The starting design was a 124-residue nanobody set against a bacterial metal-sulfur cluster assembly factor. No experimental measurements were used, so every structure and binding effect here is a computational prediction. Residues are numbered sequentially along each chain, not by an antibody scheme.

Target sequence: MRPTPDSDLRESPESPTATALPDNGDLLWAWDALRGVIDPELGLDIVSLGLVYDVRTEGGTVVVDMTLTTPGCPASESMSLMAHYAVTQADERDGGVVDVRIVWDPPWSTQMIDKVAAEALGFHFRHSD

Starting nanobody: EVQLVESGGGLVQPGGSLRLSCAASGRTSNVKAKGWYRQAPGKGRELVAGIIVSIDFIGYADSVKGRFTISRDNAKNTLYLQMNSLRPEDTAVYYCAFTSRSLARLPAESMDYWGQGTLVTVSS

Here is the predicted structure of the unmutated complex.
């Protein structure tokens, strides 16, 4: 029985080969690892900031598509390295490969921040949003 | 050390407009968050509008959305609050505040530097 197609936590790219999935169950360990990567100025994890667009497998490789809050940010190389390290340290596969890719489409915006995380910055949102 | 001075308060009729200014001086390069707060008599200070500097996150209290606009002029080191469609319940002392703490946060208890306040009275 084939697993259901990947459920992209973000809208899947329009790629003709994209597969809607619930592979998130198979990759929850990678998502949990990414929650440990903290933006040092905001004190929020990159998942809550909406910076992780996708986590999937391609062959034997775990691929992470992530972005940054500002293009050309000096911390961009550091953030991708922290994500790679976090997922690699959580990876229990023998010979497992992790590939973290910085993507810019769609552009990140503050609307992508998780509502609970946005409240930590100082604003409360109504339930009916 | 940062010093903040508000100006622009006054008496205005309901439906009127005011623009508040907050002139900042001193060591402002490390400021992570900026905001406008107000305090009505007998109440605590409440966040009205704020900016997280590094990402330009701008937020407003529900009671002022669509009526108030926060903005800044970095060349003049000044924070603004444009207040339109004013109502009697907007009557309060308005304060600006900045924080240089390592984490950028807008709740009043996170703020390091406060202005003296400027009174806004909305009354017919």
């Amino acid at each position: 029985m084939r697993p259901t197609p990947d459920s992209d936590l973000r809208e899947s790219p329009e790629s003709p080969t994209a597969t809607a999935l619930p592979d998130n169950g198979d990759l929850l360990w990678a998502w949990d690892a990414l929650r440990g990567v903290i933006d040092p100025e905001l004190g929020l994890d990159i998942v809550s900031l909406g910076l992780v667009y996708d986590v999937r497998t391609e062959g034997g490789t775990v691929v992470v598509d992530m972005t940054l809050t500002t293009p050309g940010c000096p911390a961009s190389e550091s953030m991708s390295l922290m994500a790679h390290y976090a997922v690699t340290q959580a990876d229990e596969r023998d010979g497992g490969v992790v590939d973290v890719r910085i993507v810019w489409d769609p552009p990140w915006s503050t609307q992508m921040i998780d509502k609970v995380a946005a409240e930590a910055l100082g604003f409360h949102f109504r339930h009916s949003d | 050390e940062v010093q903040l001075v508000e100006s622009g308060g006054g008496l205005v009729q309901p439906g009127g407009s005011l623009r508040l200014s907050c002139a900042a001086s001193g060591r402002t390069s490390n400021v992570k968050a900026k905001g406008w707060y107000r305090q009505a008599p007998g109440k605590g200070r409440e966040l009205v509008a704020g900016i997280i500097v590094s990402i330009d996150f701008i937020g407003y209290a529900d009671s002022v959305k669509g009526r108030f606009t926060i903005s800044r002029d970095n060349a003049k080191n000044t924070l603004y609050l444009q207040m339109n469609s004013l109502r009697p319940e907007d009557t309060a002392v308005y304060y600006c505040a900045f924080t240089s703490r390592s984490l950028a946060r807008l709740p009043a208890e996170s703020m390091d530097y406060w202005g003296q306040g400027t009174l806004v009275t909305v009354s017919s």

The nanobody sat mostly on target loops. In its CDR2, I55 lay against target L42, T69 and W108, and F57 against T110, L121 and F123. In CDR3, A104 and L106 formed backbone-to-backbone hydrogen bonds with target E41 and L121 respectively, while R105 hydrogen-bonded to the backbone of L42 and A120, and P107 rested on G122. From CDR1, K32 leaned on target E41. The framework also took part, with L47 against target F123 and D62 in a salt bridge with target R126.

Each round mutated the parent sequence, meaning the best design up to that point, and was judged against it.

## Round 1: F57->S and L106->Y

With F57->S and L106->Y, the binder was predicted to bind the target far less tightly. Both original residues had been in contact with target F123, and the variant had no reliable binding pose. Serine removes most of the greasy surface at 57, while tyrosine adds bulk beside the backbone hydrogen bond at 106. Either could have done the damage, and neither was kept.

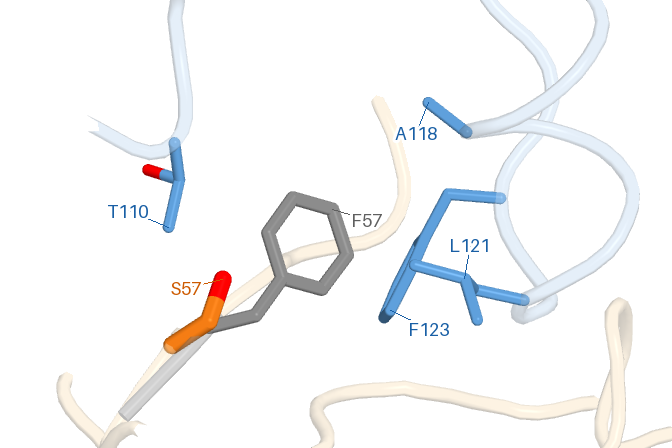
F57->S near target T110, L121 and F123, with the variant laid onto the earlier pose, the old side chain in gray, the new one in orange and target residues in blue. Here and below, any dashes link polar atoms that lie close in one sampled model; the description keeps to bonds found in a majority of the models.

## Round 2: I55->T

Taken alone, the I55->T variant was expected to bind much more weakly than the parent sequence. Binder I55 had nestled against target L42, T69 and W108, but with threonine the complex could not be placed with confidence. Threonine keeps isoleucine's branch at the beta carbon, yet is shorter and carries a hydroxyl. My inference is that this largely nonpolar patch needed the fuller hydrocarbon side chain.

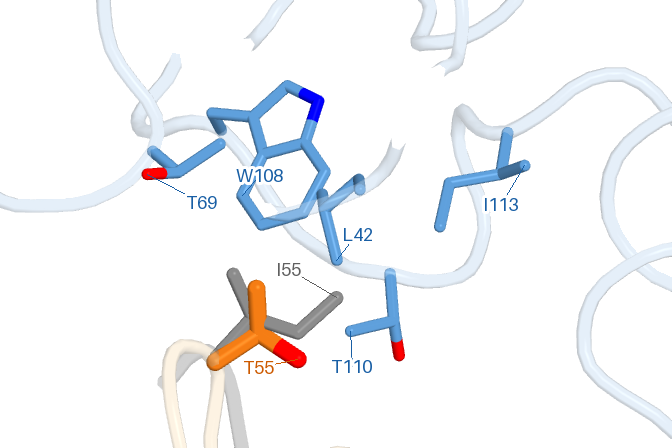
I55->T beside target L42, T69 and W108, with the variant laid onto the earlier pose.

## Round 3: G50->R and S54->L

G50->R with S54->L rendered the binder far less potent at binding than the parent sequence, by prediction. In CDR2, G50 had only grazed target F123, and S54 had brushed E41, L42 and T70. No dependable pose emerged for the variant. A light contact does not guarantee spare room, and these much larger side chains may have crowded the interface, though their effects could not be separated.

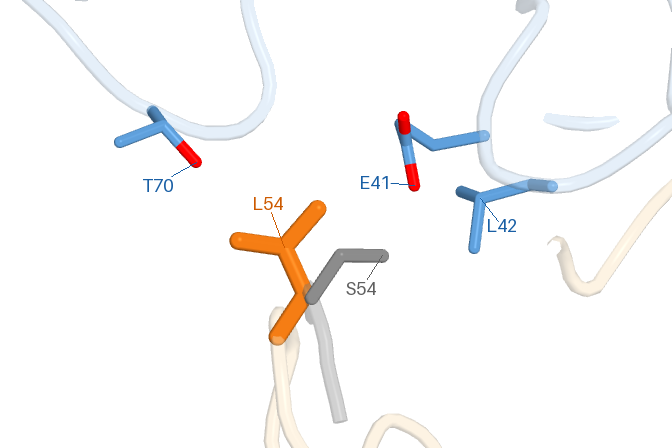
S54->L beside target E41, L42 and T70.

## Round 4: I52->L and L106->Y

Given I52->L and L106->Y, the variant was expected to fall far short of the parent sequence. Binder I52 had been at the edge of contact with target L42 and L121, and L106 had rested on F123. Again there was no trustworthy pose. L106->Y had now appeared in two poor variants, which made the large ring a suspect, but it had a partner both times and the shift in branching at 52 might also have mattered.

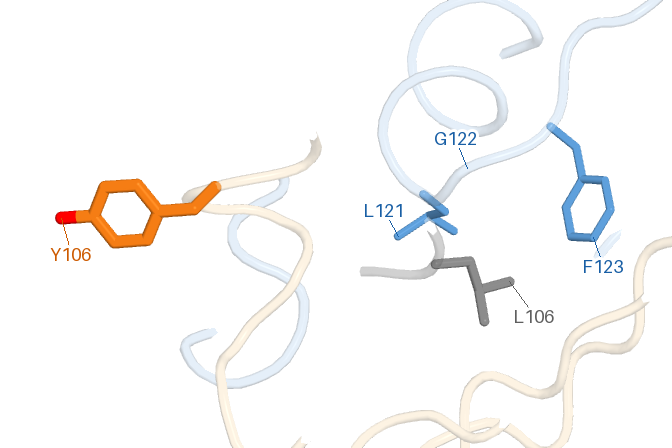
L106->Y near target L121, G122 and F123, with the variant laid onto the earlier pose.

## Round 5: I55->V and R105->K

I55->V with R105->K was likely a setback for predicted binding. The nanobody adopted a different pose, in which V55 met target I113 instead of L42, T69 and W108. K105 lay against target W31, without the hydrogen bonds R105 had made to the L42 and A120 backbone.

Arginine's flat guanidinium group can bridge separated carbonyls more readily than lysine's amine, and valine has less reach than isoleucine. Either change might have loosened the original pose. The starting design remained the parent sequence.

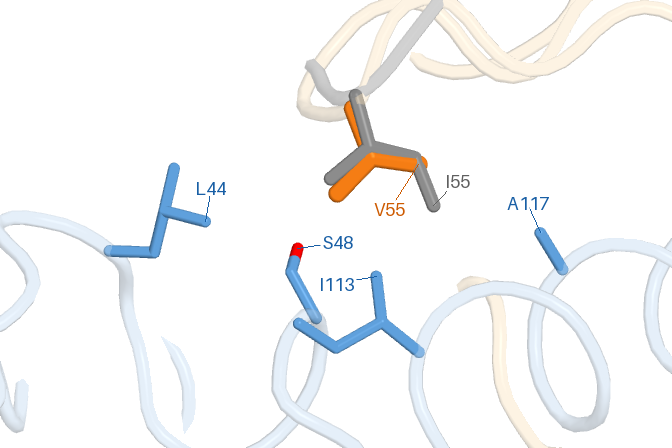
I55->V near target L44, S48, I113 and A117, with the old binder laid onto the new pose.

## Round 6: F57->L

Predicted engagement of the target by the F57->L variant intensified. Where F57 had touched target T110, L121 and F123, L57 kept close contact only with T110. Meanwhile binder I52, previously marginal, settled against target L121.

Leucine stays hydrophobic while taking less room than phenylalanine, which plausibly let neighboring CDR2 residues seat better. The mutated residue lost contacts and the design still improved, so it pays to look at the neighbors too. F57->L was carried forward into the new parent sequence.

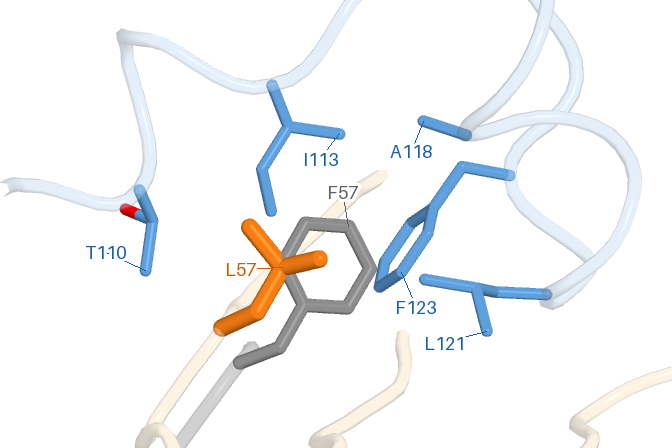
F57->L among target T110, I113, A118, L121 and F123.

## Round 7: G59->Y and L103->I

With G59->Y and L103->I, the binder appeared in the modelling to bind far less tightly. G59 in CDR2 had skimmed target F123, and L103 in CDR3 had lain lightly along the target loop from P40 to G43. The variant gave no convincing pose. Tyrosine may not have fitted where glycine had been, or isoleucine's beta branch may have disturbed CDR3. The pair could not distinguish these explanations.

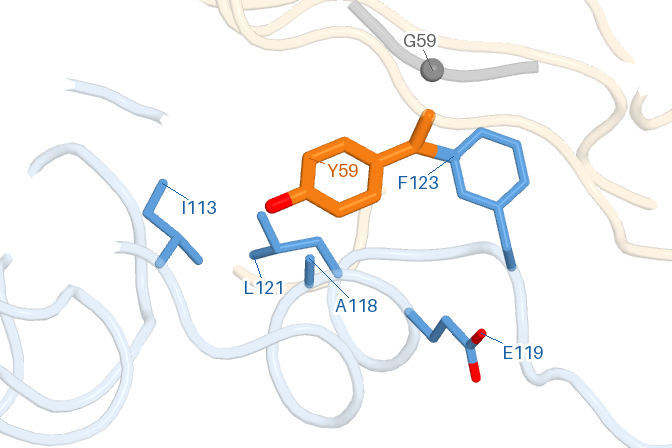
G59->Y near target I113, A118, L121 and F123.

## Round 8: I52->M and S54->L

The variant with I52->M and S54->L was predicted to bind far less tightly than the parent sequence. Binder I52 had been resting on target L121, with S54 just reaching E41 and L42, and the variant's placement was unreliable. Methionine is longer and floppier than isoleucine, and leucine puts a bulky nonpolar group near the acidic E41. Both variants containing S54->L had fared badly, although neither tested it alone.

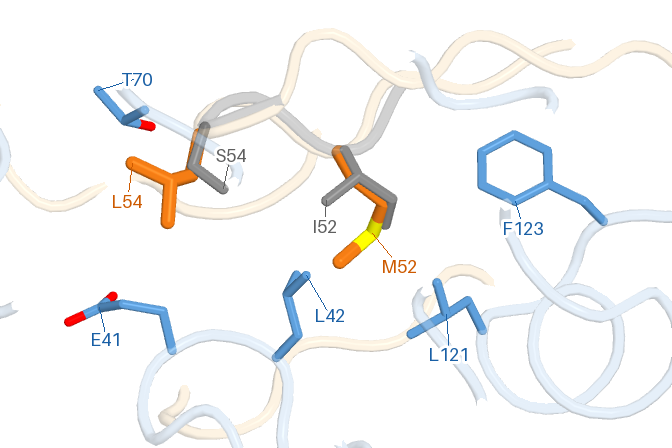
I52->M and S54->L near target E41, L42, T70, L121 and F123.

## Round 9: G50->S and P107->Y

G50->S with P107->Y left the binder's predicted potency far below that of the parent sequence. Binder G50 had been just within reach of target F123, and P107 had sat on G122. No credible pose was found. Even serine might be too much at a tight glycine site, while tyrosine at 107 both adds bulk and removes proline's backbone restraint. The contacts did not reveal which mattered.

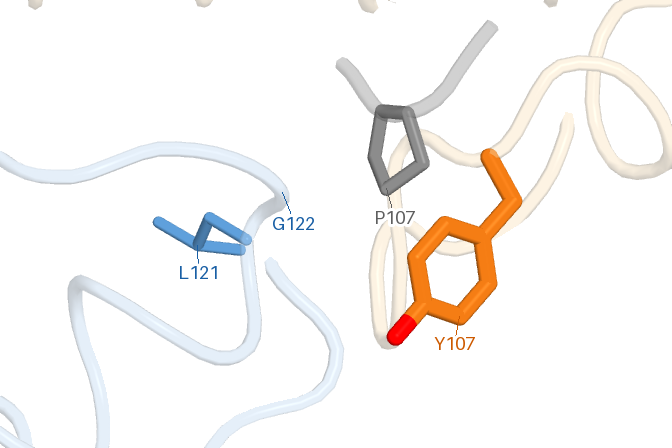
P107->Y beside target L121 and G122.

## Round 10: L106->V and P107->H

Given L106->V and P107->H, the variant was expected to surpass the parent sequence in binding. V106 kept the backbone hydrogen bond to target L121 and the contact with F123, and now also lay against G122. H107 retained proline's contact with G122, added one with L121 and hydrogen-bonded to the backbone of A120. The salt bridge from binder D62 to target R126, seen in the starting design, also reappeared.

Valine is compact and favors an extended backbone, which may suit pairing with this target segment. Histidine can donate a hydrogen bond, which proline cannot. Neither mutation was tested alone, so the credit belongs to the pair, and both joined F57->L in the parent sequence.

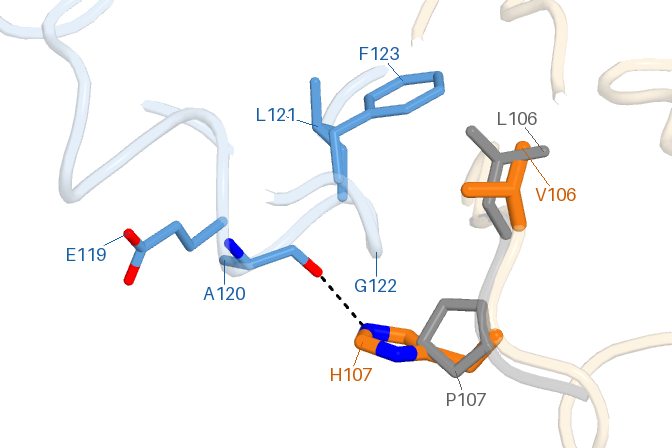
L106->V and P107->H along target E119, A120, L121, G122 and F123.

## Round 11: N30->G and S102->P

N30->G with S102->P was likely a step back in predicted binding. Binder position 30 had no consistent target contact before or after, and P102 grazed target P40 and E41 just as serine had. The losses came elsewhere, as binder K32 stopped leaning on target E41 and I55 lost touch with T110. Glycine loosens a backbone and proline restricts it, so either might have shifted the loops indirectly.

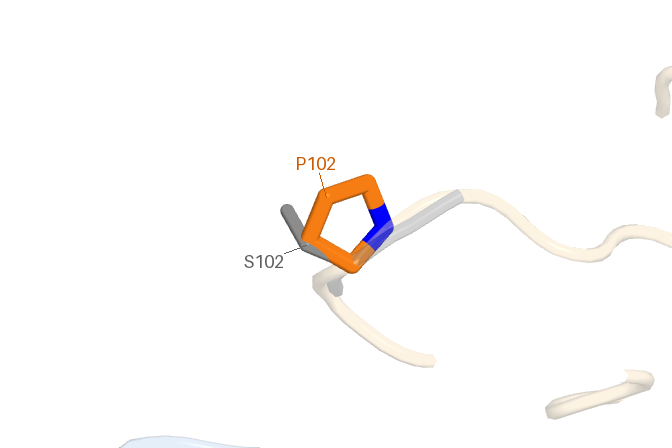
S102->P, with no target residue close enough to be drawn.

## Round 12: S102->P and A108->V

Computed engagement of the target by the S102->P, A108->V variant waned sharply. P102 brushed only target E41, and binder position 108 stayed clear of the target with either side chain. Framework L47 gained contact with target F123, but binder S54 lost the hydrogen bond it made to E41 in the parent sequence. A change in CDR3 shape is conceivable, though these small contact differences did not explain so large a drop.

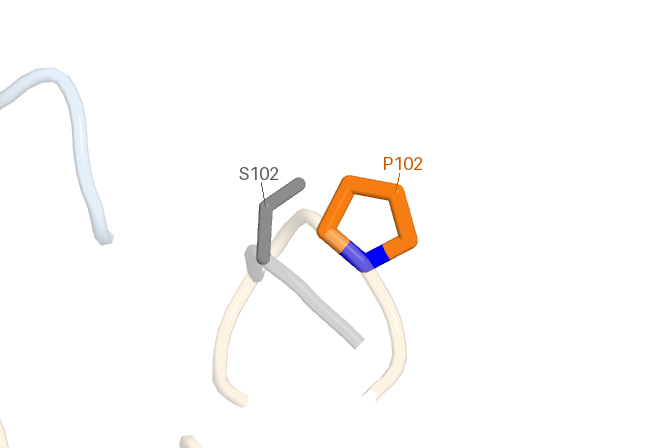
S102->P in the variant that also carried A108->V, with no target residue near enough to show.

## Round 13: R101->G and S102->P

With R101->G and S102->P, the binder was predicted to bind about as tightly as before. Binder position 101 made no lasting target contact in either form, and P102 still skimmed target P40 and E41. Binder K32 lost its salt bridge with target E41, while framework K65 gained one with D129, so the two may have roughly cancelled. With no clear gain, the parent sequence stayed as it was.

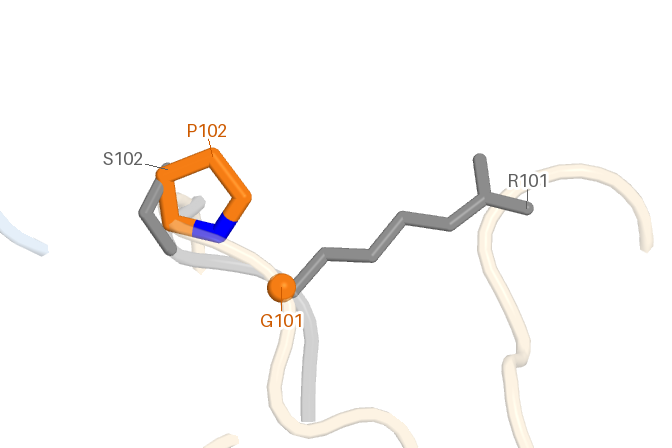
R101->G and S102->P, with no target residue within drawing range.

## Round 14: S102->P

Taken alone, the S102->P variant was expected to bind less tightly than the parent sequence. Its light contact with target P40 and E41 was unchanged, but binder S54 again lost its hydrogen bond to E41.

Every variant with P102 had given up some interaction with E41, through either K32 or S54, which suggests that proline subtly altered how the loops met that residue. The even result in round 13 implies that R101->G offset the cost, perhaps by restoring flexibility next to the proline.

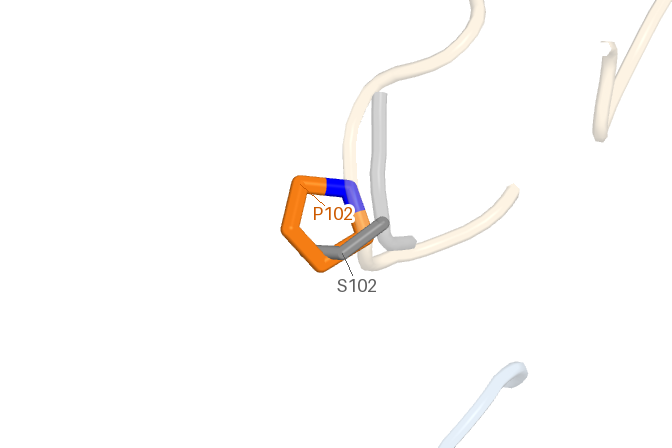
S102->P as a single mutation, with no target residue close enough to appear.

## Round 15: I55->L

I55->L made the binder far less potent at binding than the parent sequence, according to the prediction. Binder I55 had contacted target L42, T69, W108 and T110, whereas L55 kept L42 and T69 but lost W108 and T110. The two side chains have the same atoms and differ in where they branch. Together with the threonine and valine results, this suggests that the patch needed isoleucine's shape as well as its size and greasiness.

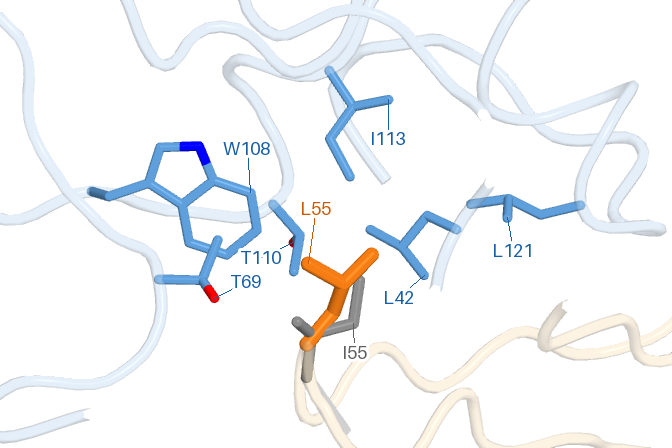
I55->L among target L42, T69, W108 and T110.

## The resulting design and the target's preferences

The best design overall came from round 10 and carried F57->L, L106->V and P107->H. It was predicted to bind far better than the starting design, although confidence in its modelled interface was only moderate.

Final nanobody: EVQLVESGGGLVQPGGSLRLSCAASGRTSNVKAKGWYRQAPGKGRELVAGIIVSIDLIGYADSVKGRFTISRDNAKNTLYLQMNSLRPEDTAVYYCAFTSRSLARVHAESMDYWGQGTLVTVSS

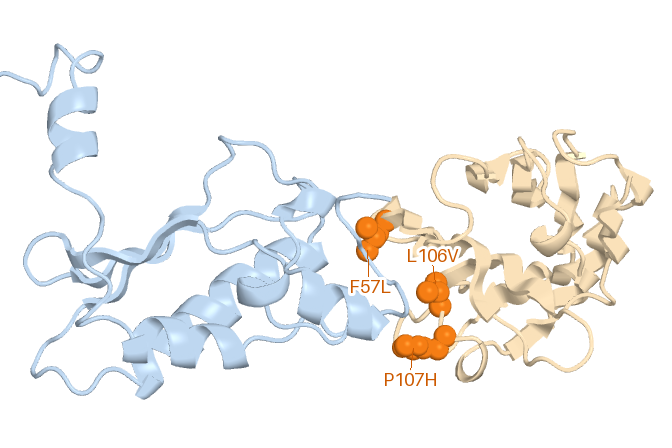
The whole final complex, with the target in pale blue, the binder in pale orange and the side chains that differ from the start as orange spheres.

The predictions favored closely fitted aliphatic side chains in CDR2. That meant isoleucine at 55 against target L42, T69, W108 and T110, and isoleucine at 52 against L121 and F123. At 57 they preferred leucine to phenylalanine, and in the final design it reached target T110, F123 and F125.

In CDR3 they favored hydrogen bonds to the target's exposed backbone, from A104 to E41, R105 to L42 and A120, V106 to L121 and H107 to A120. A compact residue at 106 paired with a hydrogen-bonding one at 107 suited the stretch from A120 to F123. The target's charged side chains had matching partners, with binder K32 and a small polar S54 at E41, and binder D62 at R126.

The clearest things to avoid were threonine or leucine at 55 and, on its own, proline at 102. The predictions also went against variants that enlarged G50, S54 or G59, replaced I52 or R105, shrank 57 to serine, or put tyrosine at 106 or 107. Those mutations were only tried in pairs, so each is a weaker warning individually.